# Fitting a nanobody to an aromatic site on a bacterial Aha1 homologue

A site that mixes aromatic side chains with charged residues and exposed backbone poses an awkward chemical problem. A binder has to cover the greasy surface closely without stranding polar groups that would otherwise bond to water. The target here, a bacterial Activator of Hsp90 ATPase homologue 1/2-like C-terminal domain-containing protein, offered such a site to a 113-residue nanobody.

Target sequence: MNKEVLVKEVNINAPAARVWEAITSKDEMKQWTGFDIAALEPVVGFEFSFYGYNEGTAFLHLCKITEVVPNKKFAYSWRYESMPDIDTLVTIELFDEGGRTRVRLTHEGLDKFPQDGDYKRSNFDMGWTEITKLLKELIEKK

Starting nanobody: DVQLVESGGGLVQPGGSLRLSCAASESIDNRGFLAWYRQGPGEQRELVAVILGPFPTKYADSVKGRFTISRDNAKNMVYLLMSNLRPEDTAVYYCNRLNGGPWGQGTQVTVSS

Residues are numbered sequentially along each chain, not by an antibody scheme. All structures, and the effects of all changes, were computed rather than measured. Each variant was built on and compared with the best design so far, called the working design.

## 1. K58R and N99R

Following K58R and N99R, the nanobody was predicted to bind more strongly. In CDR2, K58 had only grazed the target, whereas R58 hydrogen-bonded to the backbone of target Q31, W32 and T33 and rested against L134. Arginine's broad guanidinium group can reach several carbonyls at once, which probably suited this stretch. In CDR3, position 99 traded a faint contact with target E130 for packing against T129. Either change could have supplied the gain, and both were kept.

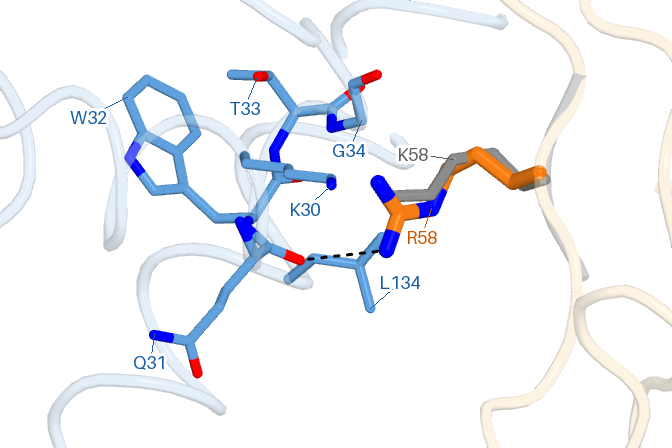
K58R beside target Q31, W32, T33 and L134, with the old side chain gray, the new one orange and target residues blue. Each close-up shows one of several predicted models, with close polar atoms joined by dashes; the text counts only contacts that most of the models share.

## 2. G32V and P56E

The G32V and P56E form performed far worse in prediction than the working design and was dropped. Binder P56, in CDR2, had nestled against target F35, F50 and G52, while G32 in CDR1 skimmed target N123 and M126. The variant could not be placed reliably. A charge on that nonpolar patch may have been costly, though valine could also have strained CDR1.

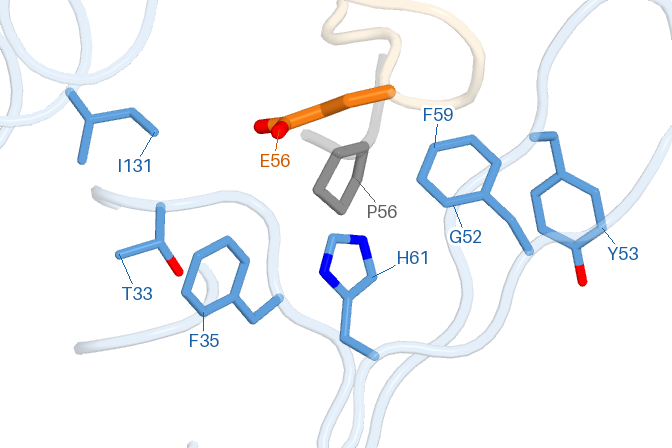
P56E, with the variant laid onto the earlier pose, near target F35, G52, Y53 and H61.

## 3. D29S and R58K

D29S and R58K left the modelled hold on the target looser, so neither was retained. Binder K58 still reached target L134 and the backbone of Q31, but lost arginine's bonds to W32 and T33. In CDR1, a backbone hydrogen bond from D29 to target K120 gave way to a marginal contact between S29 and target D118. Lost hydrogen bonding at either position could explain the decline.

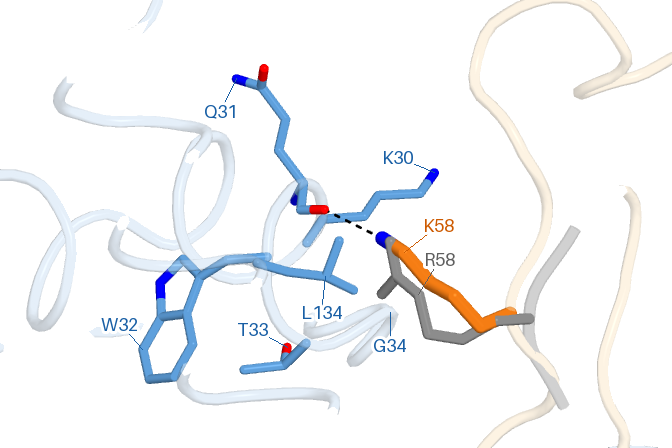
R58K alongside target Q31, W32, T33 and L134.

## 4. P56I and L98A

P56I with L98A sharply weakened predicted affinity, and the pair was discarded. Binder P56 had lain against target F35, F50 and G52, and L98 in CDR3 against target M126 and E130. No dependable arrangement emerged afterwards. Isoleucine is nonpolar but lacks proline's backbone constraint, and alanine lacks leucine's reach, so loop shape or packing may have suffered.

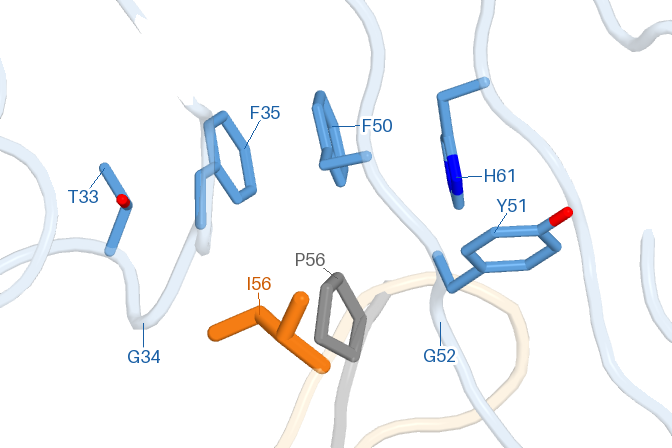
P56I among target F35, F50, G52 and H61.

## 5. P54Y and R99S

Predicted binding after P54Y and R99S was greatly reduced. In CDR2, P54 had fitted against target Y119, N123 and F124, its backbone hydrogen-bonded to H61 and Y80. Binder R99 had touched target T129. The variant's position was uncertain, but tyrosine may have been too large for proline's niche, with the lost arginine possibly contributing. The working design stood.

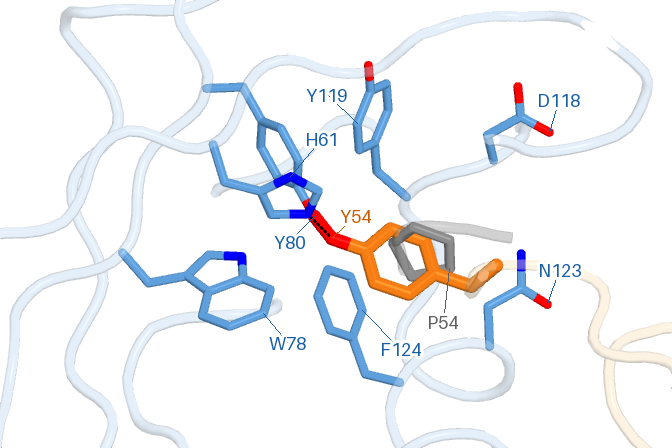
P54Y with target H61, Y80, Y119, N123 and F124.

## 6. G32T and F55M

Following G32T and F55M, the nanobody was expected to bind much more weakly, and both were rejected. Binder F55, in CDR2, had occupied a pocket lined by target F35, W78, F124, G127, W128 and I131. No convincing complex remained. Flexible methionine may have filled that pocket less well than a flat ring, or threonine may have crowded the spot where binder G32 approached target N123 and M126.

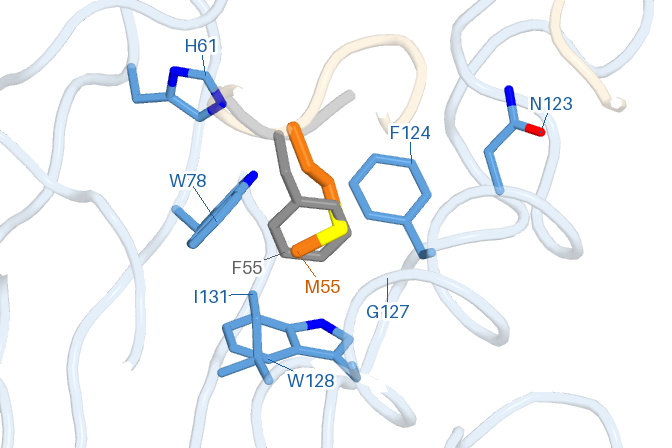
F55M amid target W78, F124, W128 and I131.

## 7. N30S

N30S left the predicted hold tighter and joined the working design. This CDR1 residue went from brushing target K120 to having no lasting contact, so its own interactions did not explain the gain. Elsewhere, binder R99 gained packing against target E130 and a salt bridge to E137. Against that, binder R58 lost target L134, framework R71 lost target E55, and binder K64 approached the like charge of target K30.

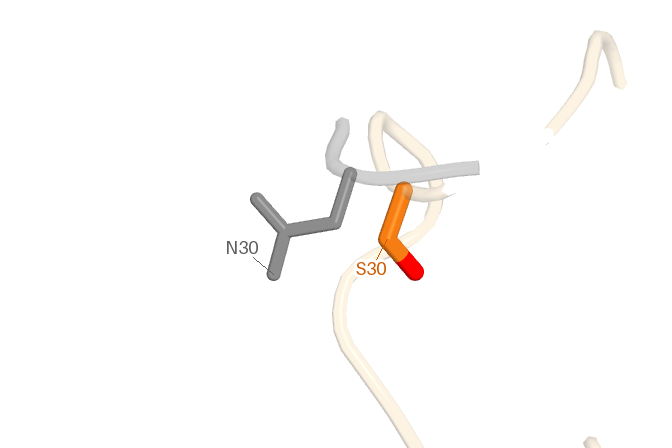
N30S, with the old binder laid onto the new pose and no target residue near enough to draw.

## 8. D29S and F55R

The D29S and F55R form fared far worse in prediction than the working design and was set aside. Binder D29 had only skirted target K120 and M126, while F55 had filled the aromatic pocket. The variant found no well-defined placement. Burying arginine's charge among nonpolar side chains would be expensive, a plausible cause, although it was not separated from D29S.

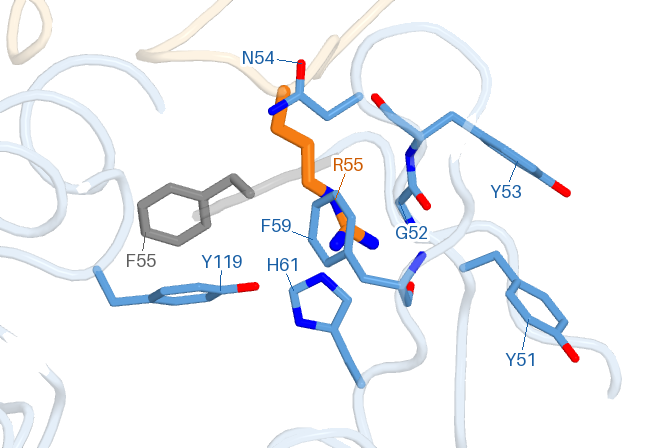
F55R, with the variant laid onto the earlier pose, near target Y53, F59, H61 and Y119.

## 9. G32I and R58E

G32I and R58E left the computed grip much looser, and neither was carried forward. Binder R58 had been bonding to the backbone of target Q31 and T33, and G32 had lightly touched target M126. The new contacts could not be assigned. Glutamate's carboxylate cannot donate hydrogen bonds to carbonyls, and isoleucine adds bulk where glycine had none, so either could have been responsible.

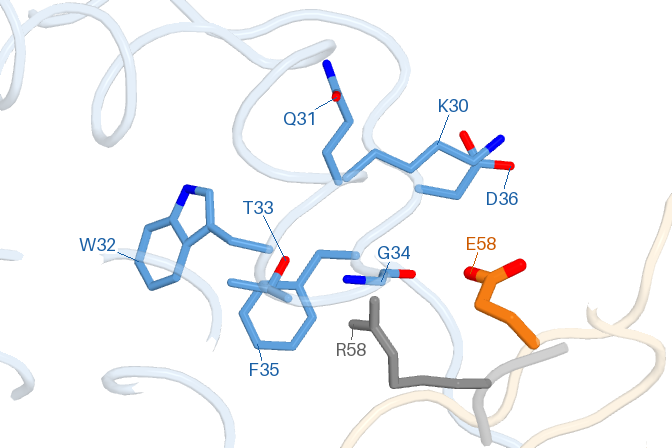
R58E next to target K30, Q31, W32 and T33.

## 10. L52M and G53P

L52M with G53P improved predicted affinity, and both CDR2 changes were adopted. Binder L52 had made no consistent contact, but M52 reached target G127 and I131. Binder G53 had hovered near target F59, D118 and N123, whereas P53 packed against N54 and D118 and made a backbone hydrogen bond to N123. Proline may also have stiffened the loop.

The effects spread further. Binder S30 gained a backbone bond to target N54, and binder R31 settled against target G117 and D118. Meanwhile, binder P54 lost its bond to target Y80 and its packing with N123, and binder T57 lost a bond to target Y53.

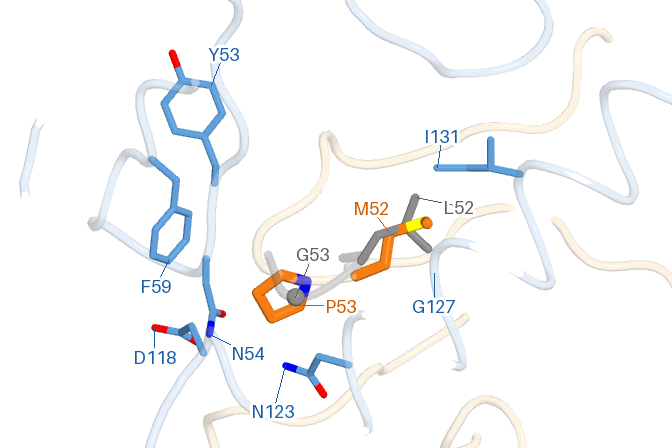
G53P and L52M with target N54, D118, N123, G127 and I131.

## 11. F55P and R99N

Modelled binding after F55P and R99N fell steeply, leaving the working design in place. Binder R99 had by now been only fleetingly in touch with target T129 and E130, while F55 still filled its pocket. The variant gave no trustworthy complex. Proline's small ring probably could not replace phenylalanine's, although a cost from R99N could not be excluded.

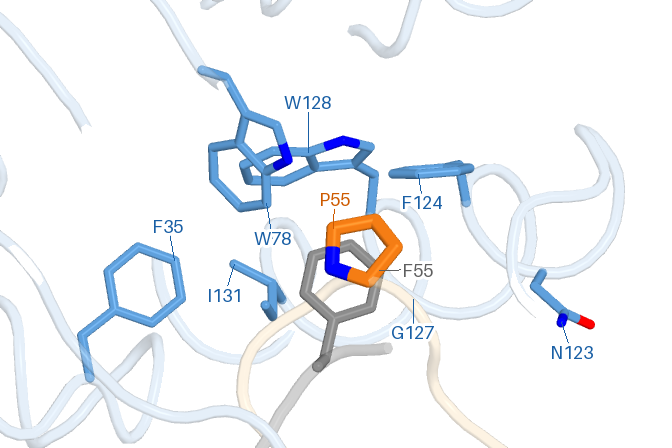
F55P among target F35, W78, F124 and W128.

## 12. F55Y and R58K

Following F55Y and R58K, the nanobody was predicted to bind far more weakly, and the pair was dropped. Both changes were conservative, yet no reliable placement survived. Tyrosine's hydroxyl may have lacked room or a partner in the pocket around binder F55. Lysine may also have given up some of binder R58's bonds to target Q31, W32 and T33, as in variant 3.

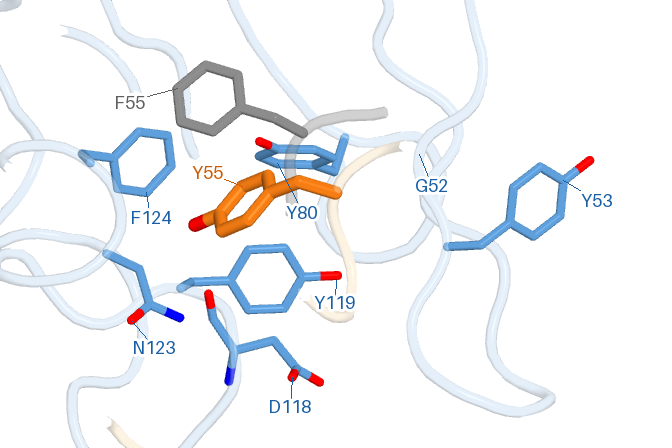
F55Y, with the variant laid onto the earlier pose, near target Y80, Y119, N123 and F124.

## 13. R31I and M52L

The R31I and M52L form was predicted to perform on a par with the working design and was not adopted. In CDR1, R31 had packed against target G117 and D118, with a salt bridge to D118 and a backbone bond to N123. Binder M52 had touched target G127 and I131. Neither replacement kept a stable contact, suggesting that these interactions were dispensable. A salt bridge gained between framework R71 and target D118 may have compensated.

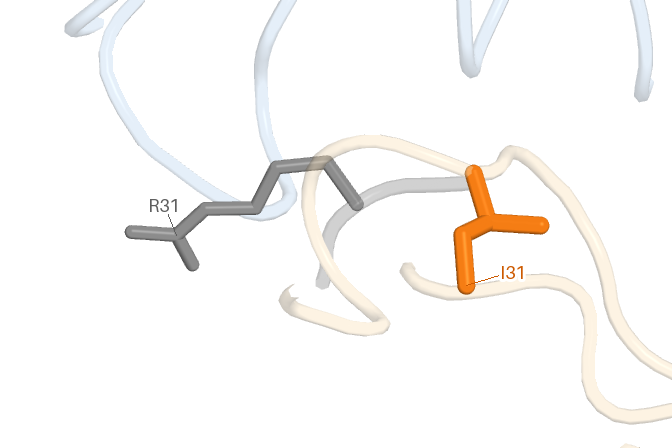
R31I, with the old binder laid onto the new pose and no target residue within drawing range.

## 14. P53Y

P53Y left the predicted hold about as it was, so proline stayed. Binder Y53 kept the packing against target N54 and D118, added F59 and Y119, and hydrogen-bonded to Y119 in place of N123. Neighbouring binder P54 and P56 gained contacts, but S30 and R31 lost some. The gains and losses may simply have cancelled.

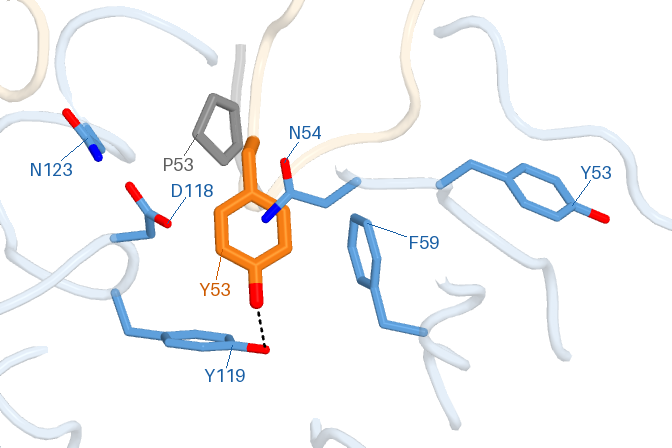
P53Y beside target N54, F59, D118 and Y119.

## 15. R31L and T57S

Predicted binding after R31L and T57S improved, and both were kept. Binder L31 gave up arginine's contacts with target G117, D118 and N123 and formed no steady ones of its own. In CDR2, S57 grazed target Y53, as threonine had, and also N54. Elsewhere, binder D29 gained a backbone bond to target K120 but neared the like charge of D118, and framework S70 met target E55. Binder S30 lost target N54, and binder M52 left target G127 and I131. These mixed shifts did not clearly explain the improvement.

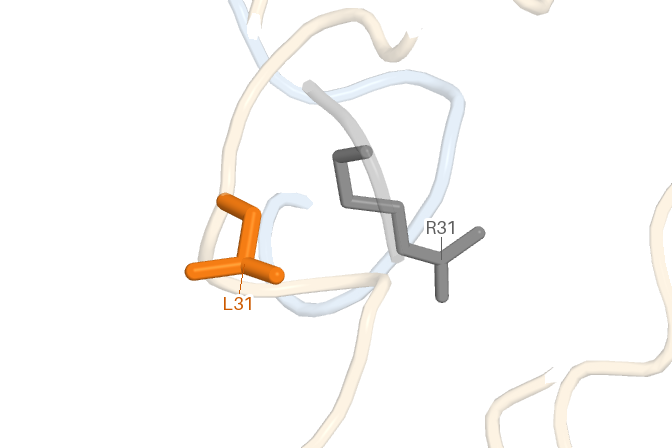
R31L, with the old binder laid onto the new pose and no target residue close enough to show.

## What this target wants from a binder

Variant 15 was the best design overall, with far better predicted binding than the start. It carried N30S, R31L, L52M, G53P, T57S, K58R and N99R.

Final nanobody: DVQLVESGGGLVQPGGSLRLSCAASESIDSLGFLAWYRQGPGEQRELVAVIMPPFPSRYADSVKGRFTISRDNAKNMVYLLMSNLRPEDTAVYYCNRLRGGPWGQGTQVTVSS

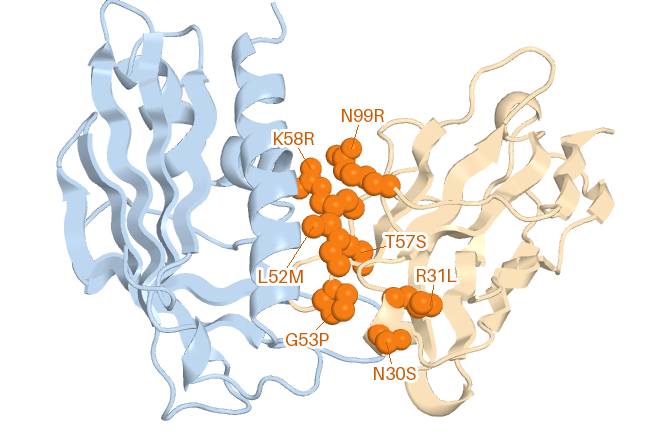
The final complex, with the target pale blue, the binder pale orange and side chains that differ from the start as orange spheres.

The predictions favored an interface carried by CDR2. At its centre, binder F55 filled the pocket formed by target F35, W78, F124, G127, W128 and I131, flanked by the compact, rigid P54 and P56. They also favored arginine at binder position 58, donating hydrogen bonds to the backbone of target Q31, W32 and T33. Around this core, binder F33, L98 and R99 lay along the target helix from N123 to E130, and framework R71 paired with target D118.

There was more freedom at binder position 53, which accepted proline or tyrosine, and positions 30 and 31 needed no steady contact at all. The predictions argued against replacing F55, even with tyrosine, disturbing P54 or P56, putting lysine or glutamate at 58, or adding a branched side chain at G32. Each of those warnings came from paired changes, so the cost of any single one remains an inference.